The target was ThiS, a thiamine biosynthesis protein from Bacteroidota, with the sequence: MEVIVNNERTPITSNKLSALLDQLNIKESKGVAVAINDRVLPKKHWPTQTLKDQDKVTIIRATQGG

The starting binder was an antibody Fv, numbered here sequentially along each chain: VH: QVQLQQSGAELARPGASVKLSCKASGYTFTDYEMNWVKQRTGQGLEWIGEIIPLFGFTYYNEKFKGKATLTADKSSSTAYMQLSSLTSEDSAVYFCTREYFDRYSYYSVLDYWGQGTLVTVSA VL: QAVVTQESALTTSPGETVTLTCRSSTGAEELARFTNWVQEKPDHLFTGLIGGASNRLPGVPARFSGSLIGDKAALTITGAQTEDEAIYFCALFGPWDTVFGGGTKLTVL

Backbone model:
């Protein structure tokens, strides 16, 4: 199945958001927000969130250099 | 050394608005979510809502939609809660509390709390 | 809407093991990931203890532990101390809100 990550088609083998984040090499949650179908998901719910085929996933990153 | 310093007690008339502040120190303000909690005398705790200060995203308990407005000022490391259209039901102590999130163990907890701000609404 | 239930009061003695419980109408699976425990000491001194039902925060004494027992989350104090006299709240992080239990007043005599 496939999801749309920041407007790019992305094949996935698991329906878990956590697996998608691992596939995208997103290891640090600081400065990151995730929206699913334009709804921002609180970080505490990332581990239990599942994805459907063609879900829109938006990875939002802060760009301030530290 | 993490501290959440809340603004002083408020005395307000019905129908007025108040804006409470919560100044964070001892940590990077934009790295953590901030929650607001209500405690009435002799009652338990009610969650009002939370804000993600880095982005300004907010979430509200349905009971407090239209009552509470959460904002954050990243430059002063301060979270705010405005309570509008005050009634006697809004008389309580209000707390800000930081939400710690462990990205490795994937758990959250309300780890540090402010000292509370008493709001009294009287005719 | 979740309903979170705790014992209203418990009494223990120094050195004793005491267990506080927290039950949610949403079931045990949500408790395992979304339960956190908070301590309130006199004059609104709140401190987080445990998240994800069992993960003790850094700096929290090792005598505090969290677990699941049947359909409940549990906070166990192994070897209670007089300074542990406090009100203990469990909170459940739901999808769109956070719900607190009524709190358990622990007396250590």
């Amino acid at each position: 199945m496939e999801v749309i990550v920041n407007n790019e088609r992305t094949p996935i083998t698991s329906n878990k958001l956590s697996a998608l984040l691992d596939q995208l090499n997103i290891k640090e949650s600081k400065g990151v927000a995730v929206a699913i179908n334009d709804r921002v998901l609180p970080k505490k719910h990332w581990p239990t969130q599942t994805l459907k085929d063609q879900d829109k996933v938006t990875i939002i990153r802060a760009t301030q250099g530290g | 050394q993490v501290q959440l310093q809340q603004s002083g007690a408020e005395l307000a008339r019905p129908g007025a608005s108040v804006k409470l502040s919560c100044k964070a120190s001892g940590y990077t303000f934009t790295d953590y979510e901030m929650n607001w909690v209500k405690q009435r005398t002799g009652q338990g705790l009610e969650w009002i809502g939370e804000i993600i200060p880095l982005f300004g995203f907010t979430y509200y308990n349905e009971k407090f939609k239209g009552k509470a407005t959460l904002t954050a000022d990243k430059s002063s490391s301060t979270a705010y809660m405005q309570l509008s259209s005050l009634t006697s039901e809004d008389s309580a102590v209000y707390f800000c509390t930081r939400e710690y999130f462990d990205r490795y163990s994937y758990y959250s907890v309300l780890d540090y709390w402010g000292q509370g701000t008493l709001v009294t609404v009287s005719a | 809407q979740a309903v979170v239930t705790q014992e209203s009061a418990l009494t223990t003695s120094p050195g004793e093991t005491v267990t506080l419980t927290c039950r949610s109408s949403t079931g045990a699976e949500e408790l395992a990931r979304f339960t956190n425990w908070v301590q309130e000491k006199p004059d609104h001194l709140f401190t987080g203890l445990i998240g994800g039902a069992s993960n003790r925060l850094p700096g929290v004494p090792a005598r505090f532990s969290g677990s699941l027992i049947g359909d409940k989350a549990a906070l166990t104090i192994t070897g209670a101390q007089t300074e542990d006299e406090a009100i203990y709240f469990c909170a459940l992080f739901g999808p769109w809100d956070t719900v607190f239990g009524g709190g358990t007043k622990l007396t250590v005599l």

The site had two main parts. Target Gly31, Val32, Ala33, Val40, Ile60, Arg61 and Ala62 formed a largely nonpolar patch, covered by heavy-chain Leu54, Phe55 and Phe57. A helical stretch of the target presented Lys43, Lys44 and His45 to the CDR3 loops of both chains, with Lys44 forming salt bridges to heavy-chain Glu50 and Glu99. The structures and binding effects described here, however plausible, were computed rather than measured.

The first mutant changed heavy-chain phenylalanine 101 to tyrosine and light-chain proline 95 to valine, and predicted affinity increased. The tyrosine kept the ring's contacts with target Lys43 and Lys44. Where proline had only grazed target His45, valine packed against it and made a backbone hydrogen bond, perhaps using the amide hydrogen that proline lacks. Their separate contributions were unresolved, and both edits entered the parent sequence, the best design so far, against which each new mutant was judged.

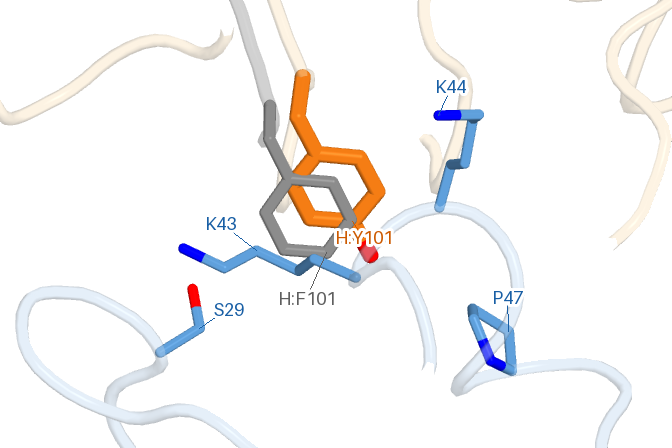
Heavy-chain phenylalanine 101 (old side chain, gray) to tyrosine (new, orange), with target Ser29, Lys43, Lys44 and Pro47 (blue). Dashes in these pictures mark polar contacts in a single prediction; the text counts only contacts that most of the models share.

With heavy-chain leucine 54 changed to proline and light-chain phenylalanine 34 to tyrosine, the next mutant was expected to be a much weaker binder. The tyrosine added hydrogen bonds to target His45 and Thr48, but the proline gave up leucine's packing against target Gly31 and Ala62. A salt bridge from heavy-chain Glu33 to target Lys44 also disappeared. The new hydrogen bonds apparently could not offset such losses.

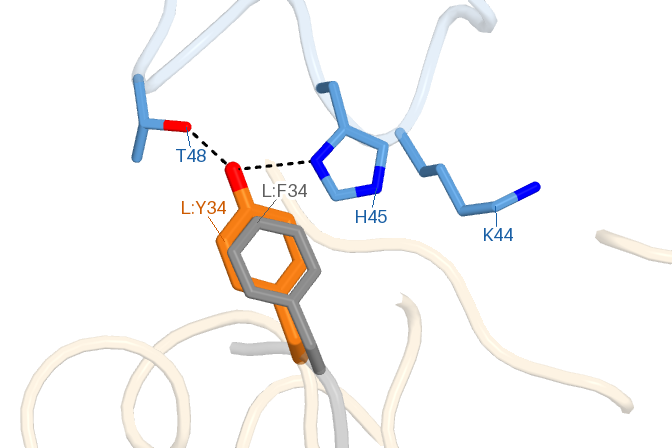
Light-chain phenylalanine 34 to tyrosine, with target Lys44, His45 and Thr48.

Changing light-chain phenylalanine 93 to serine sharply decreased predicted affinity. Serine still touched target Lys44, but the position lost its backbone hydrogen bond to target His45, and heavy-chain Glu33 lost its salt bridge. The large ring may have braced the pocket around the lysine.

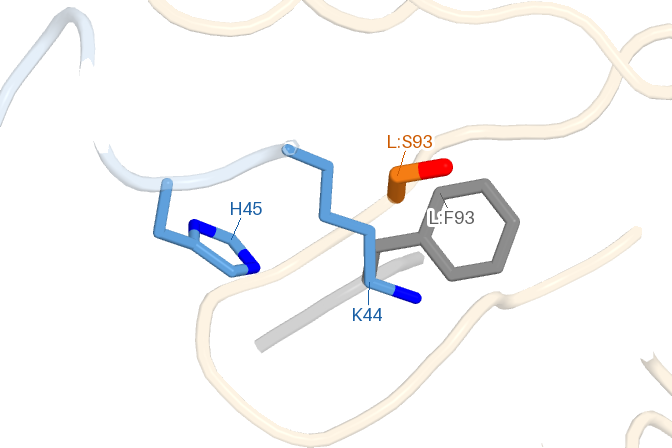
Light-chain phenylalanine 93 to serine, with target Lys44 and His45.

An edit of heavy-chain phenylalanine 57 to tyrosine left predicted affinity about the same and was not kept. The ring lost contact with target Ala33 but still lay against Val40 and Ile60, suggesting that the hydroxyl was tolerated without adding anything.

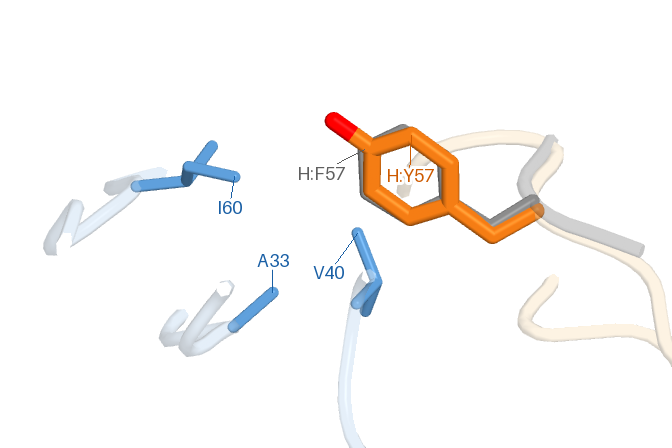
Heavy-chain phenylalanine 57 to tyrosine, with target Ala33, Val40 and Ile60.

Heavy-chain tyrosine 106 to lysine, together with light-chain valine 95 to lysine, gave a mutant expected to be a stronger binder. Heavy-chain Lys106 rested on target Pro47, as tyrosine had. Light-chain Lys95 preserved valine's contacts with target His45, while also packing against Leu41 and hydrogen-bonding to Gln49. Lysine suits such a mixed surface, offering a long hydrocarbon stem and a polar tip, although either edit could have supplied the gain. Both joined the parent sequence.

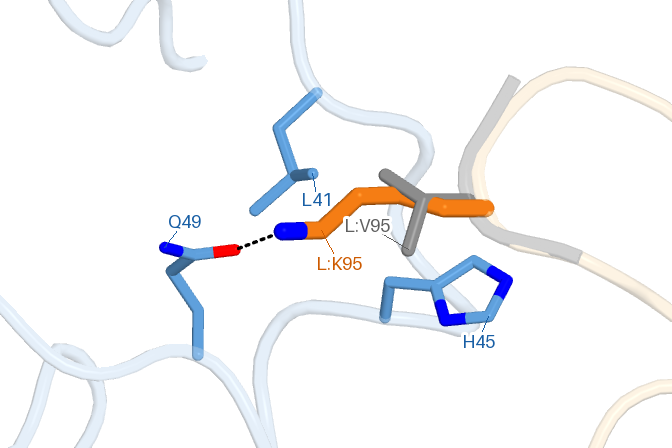
Light-chain valine 95 to lysine, with target Leu41, His45 and Gln49.

When light-chain tryptophan 96 was changed to tyrosine, predicted affinity decreased. Tryptophan had spanned target Arg39, Leu41 and Pro42, whereas tyrosine missed Leu41. A single ring was probably too small to cover this loop.

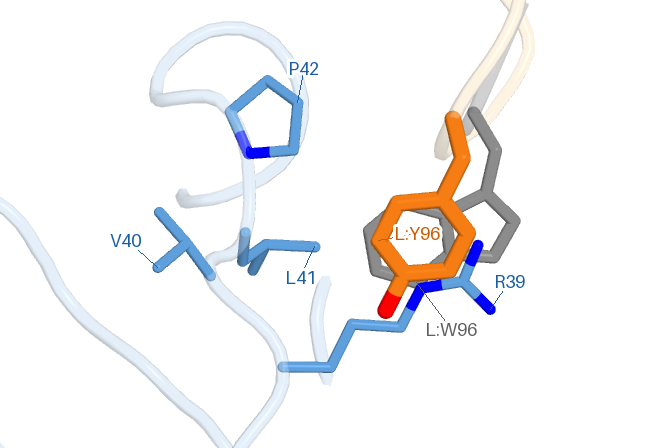
Light-chain tryptophan 96 to tyrosine, with target Arg39, Val40, Leu41 and Pro42.

Changing light-chain lysine 95 to proline greatly decreased predicted affinity. The packing against target Leu41 and the hydrogen bonds to His45 and Gln49 vanished, leaving only a glancing contact with the histidine. Heavy-chain Glu33 and Tyr101 also lost interactions with target Lys44. Proline removes both a long side chain and a backbone donor, and either could have mattered.

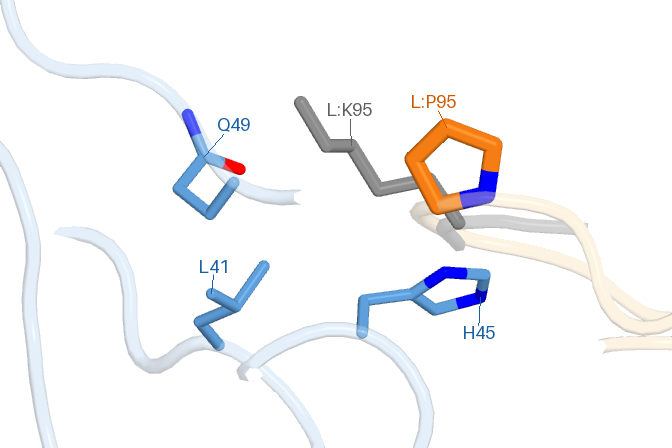
Light-chain lysine 95 to proline, with target Leu41, His45 and Gln49.

A mutant combining heavy-chain phenylalanine 57 to alanine with heavy-chain serine 108 to glycine was expected to be a far weaker binder. Alanine reached target Val40 but no longer Ile60, and glycine retained little of serine's contact with target Lys44. Heavy-chain Phe55 lost some packing, while heavy-chain Asp31 traded its salt bridge to target Lys30 for hydrogen bonds. Trimming both side chains seemed to unsettle the wider interface.

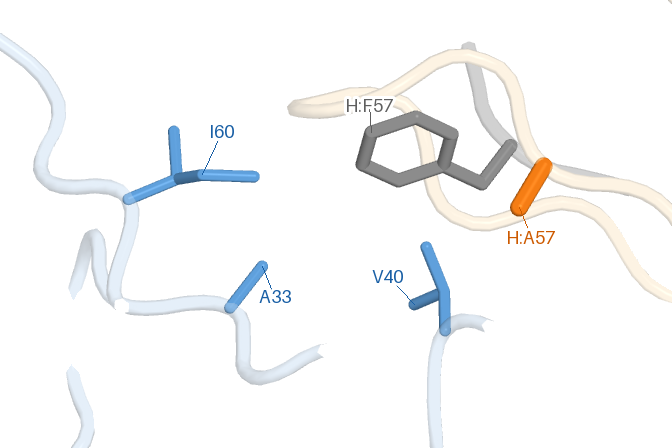
Heavy-chain phenylalanine 57 to alanine, with target Ala33, Val40 and Ile60.

Heavy-chain tyrosine 59 to histidine was paired with light-chain phenylalanine 93 to isoleucine, and predicted affinity decreased steeply. The tyrosine had hydrogen-bonded to the backbone of target Val40 and leaned on Pro42, while the phenylalanine had flanked target Lys44. The mutant could not be placed reliably on the target, so its contacts offered no explanation.

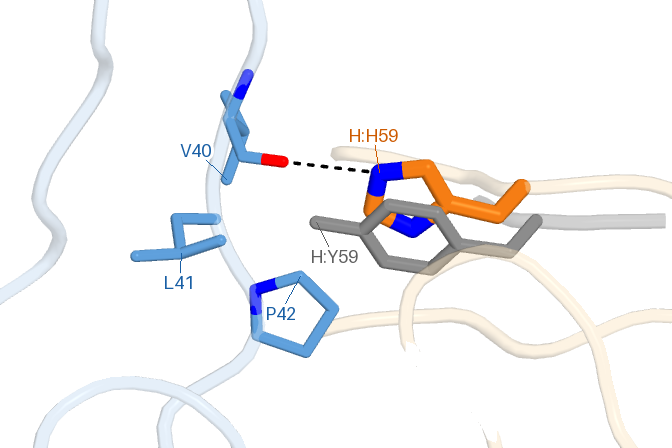
Heavy-chain tyrosine 59 to histidine, with target Val40, Leu41 and Pro42.

The single edit of heavy-chain serine 108 to asparagine brought a large decrease in predicted affinity. Both residues touched target Lys44, and the contacts did not account for the result. The larger amide may have been hard to accommodate beside the lysine.

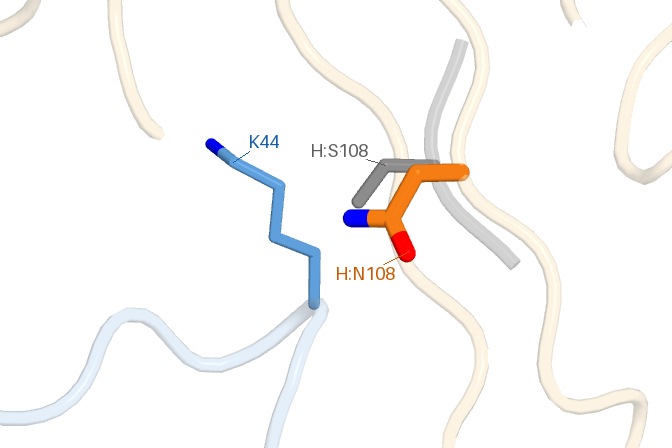
Heavy-chain serine 108 to asparagine, with target Lys44.

Two heavy-chain edits, tyrosine 59 to serine and tyrosine 101 to leucine, produced what was expected to be a weaker binder. Leucine maintained the packing against target Lys43 and Lys44. Serine, presumably too short, lost both the hydrogen bond to target Val40 and the contact with target Pro42, from which light-chain Trp96 also withdrew. The contacts pointed toward position 59, but neither edit was tested alone.

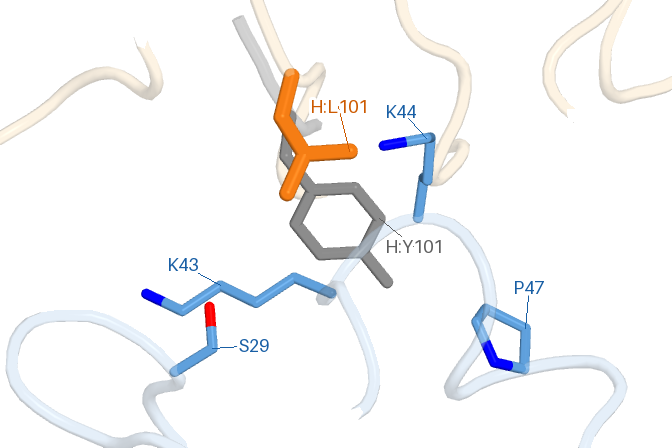
Heavy-chain tyrosine 101 to leucine, with target Ser29, Lys43, Lys44 and Pro47.

Changing heavy-chain leucine 54 to alanine and light-chain lysine 95 to isoleucine decreased predicted affinity. Alanine fell short of target Gly31 and Ala62. Isoleucine held on to target His45 but, lacking lysine's length and amino group, engaged neither Leu41 nor Gln49. Either loss could have contributed.

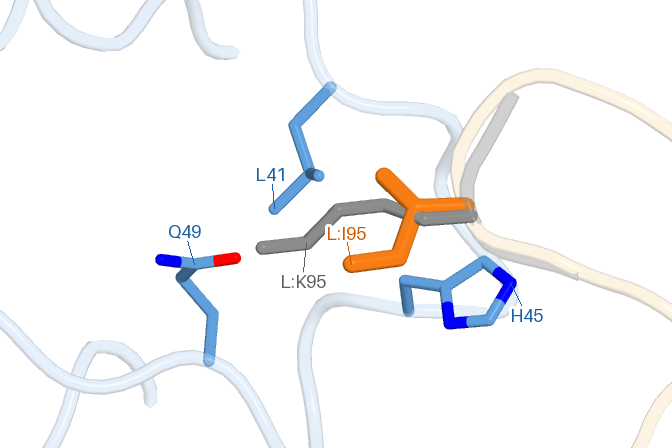
Light-chain lysine 95 to isoleucine, with target Leu41, His45 and Gln49.

The mutant carrying heavy-chain serine 108 to tryptophan and light-chain tryptophan 96 to tyrosine was expected to be a much weaker binder. The new tryptophan touched target Lys43 as well as Lys44, but heavy-chain Tyr101 lost both, and light-chain Tyr96 again missed target Leu41. The decline exceeded that of the light-chain edit alone, suggesting crowding at heavy-chain position 108.

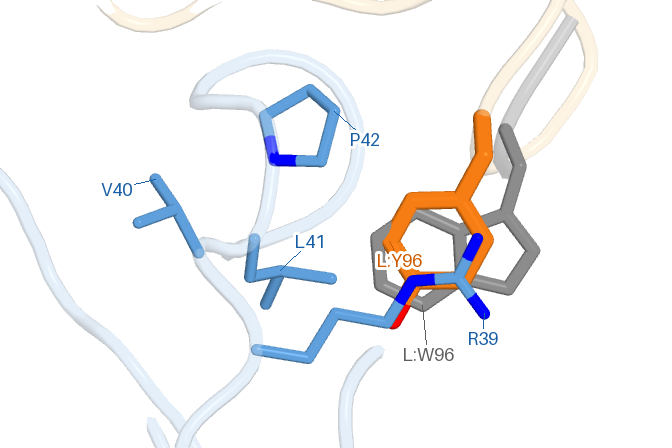
Light-chain tryptophan 96 to tyrosine, with target Arg39, Val40, Leu41 and Pro42.

With heavy-chain arginine 103 changed to aspartate, predicted affinity increased. Arginine had formed a salt bridge with target Glu28. Aspartate gave this up but stayed in contact and hydrogen-bonded to both the backbone and side chain of target Ser29, which heavy-chain Tyr101 now touched as well. Two hydrogen bonds from a short side chain may have been worth more than an ion pair from a long, flexible one. The edit passed into the parent sequence.

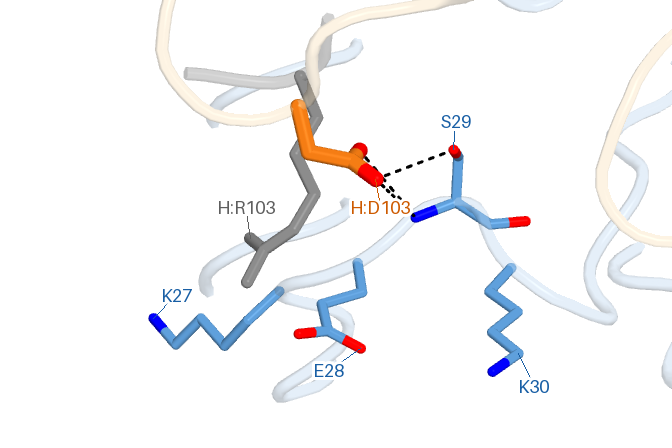
Heavy-chain arginine 103 to aspartate, with target Lys27, Glu28, Ser29 and Lys30.

Light-chain glycine 94 to leucine made no appreciable difference to predicted affinity and was not retained. Both residues hydrogen-bonded to target His45 through the backbone, and the added side chain found no partner on the target.

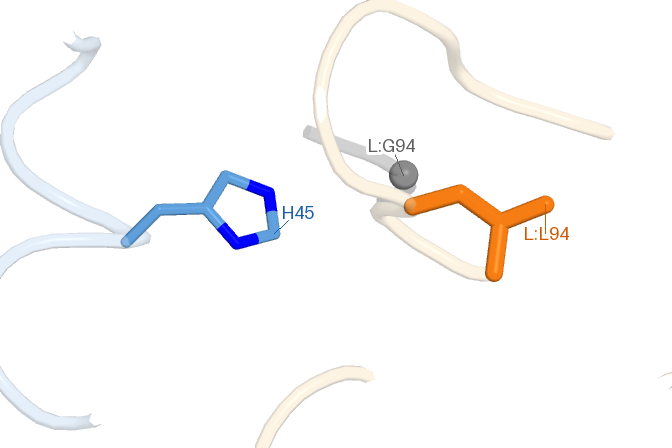
Light-chain glycine 94 to leucine, with target His45.

Heavy-chain tyrosine 101 to lysine, combined with light-chain lysine 95 to isoleucine, greatly decreased predicted affinity. Of the tyrosine's contacts with target Ser29, Lys43 and Lys44, only that with Lys43 survived, and isoleucine again forfeited target Leu41 and Gln49. A positive charge near two target lysines was plausibly repelled, though its share of the decline was uncertain.

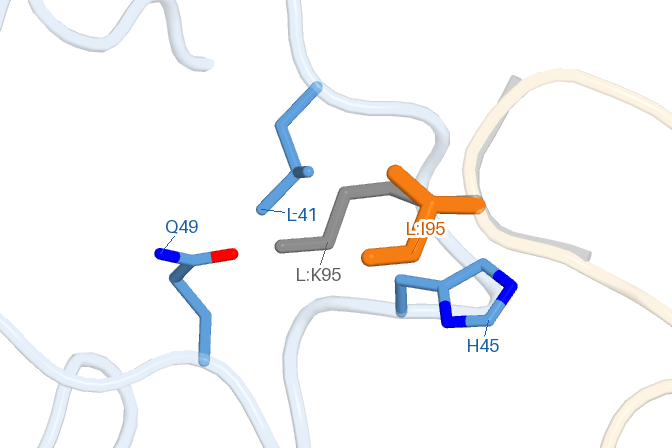
Light-chain lysine 95 to isoleucine, with target Leu41, His45 and Gln49.

After heavy-chain phenylalanine 55 was changed to tryptophan and light-chain glycine 94 to arginine, the mutant was expected to bind about as well as the parent sequence, which stayed unchanged. Arginine kept the backbone hydrogen bond to target His45. Tryptophan covered target Gly31, Val32, Ala33 and Ile60 but lost Arg61 and Ala62, and heavy-chain Leu54 and Phe57 also shed contacts. Why these losses cost so little was unclear.

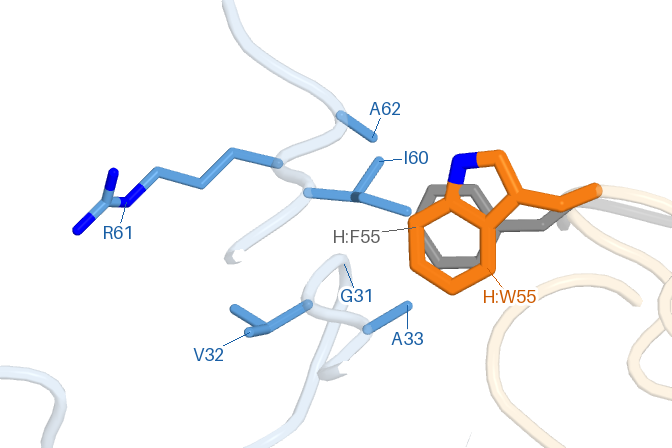
Heavy-chain phenylalanine 55 to tryptophan, with target Gly31, Val32, Ala33, Ile60, Arg61 and Ala62.

The best design carried heavy-chain Tyr101, Asp103 and Lys106 with light-chain Lys95, and was expected to be a far stronger binder than the starting antibody: VH: QVQLQQSGAELARPGASVKLSCKASGYTFTDYEMNWVKQRTGQGLEWIGEIIPLFGFTYYNEKFKGKATLTADKSSSTAYMQLSSLTSEDSAVYFCTREYYDDYSKYSVLDYWGQGTLVTVSA VL: QAVVTQESALTTSPGETVTLTCRSSTGAEELARFTNWVQEKPDHLFTGLIGGASNRLPGVPARFSGSLIGDKAALTITGAQTEDEAIYFCALFGKWDTVFGGGTKLTVL

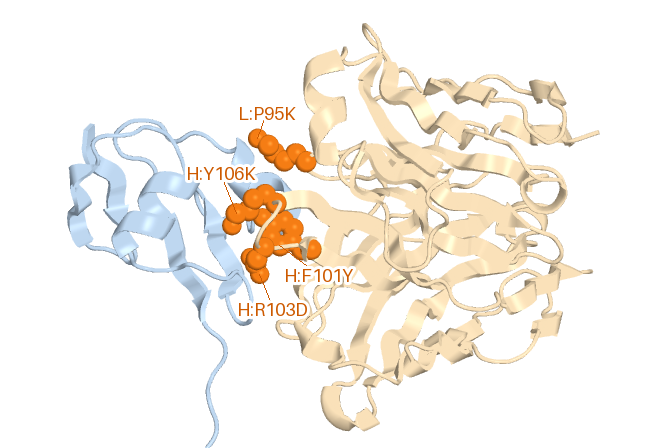
The final complex, with the target in pale blue, the binder in pale orange and side chains that differ from the start as orange spheres.

Overall, the predictions favored a close fit around target Lys44, with acidic partners at heavy-chain positions 50 and 99, aromatic rings at heavy-chain 101 and light-chain 93, and a small serine at heavy-chain 108. On the nonpolar patch they favored leucine at heavy-chain 54 and aromatic residues at 55 and 57, while heavy-chain Tyr59 and the broad ring of light-chain Trp96 covered the target loop from Arg39 to Pro42. The preferred polar contacts came from heavy-chain Asp103 at target Ser29 and from light-chain Lys95 at target His45 and Gln49. Light-chain 94, which acted through its backbone, tolerated very different side chains.

The predictions argued most directly against proline at light-chain 95, smaller residues at light-chain 93 and 96, and larger ones at heavy-chain 108. On the less certain evidence of paired edits, they also disfavored shortening heavy-chain 54, 57 or 59 and placing a positive charge at heavy-chain 101.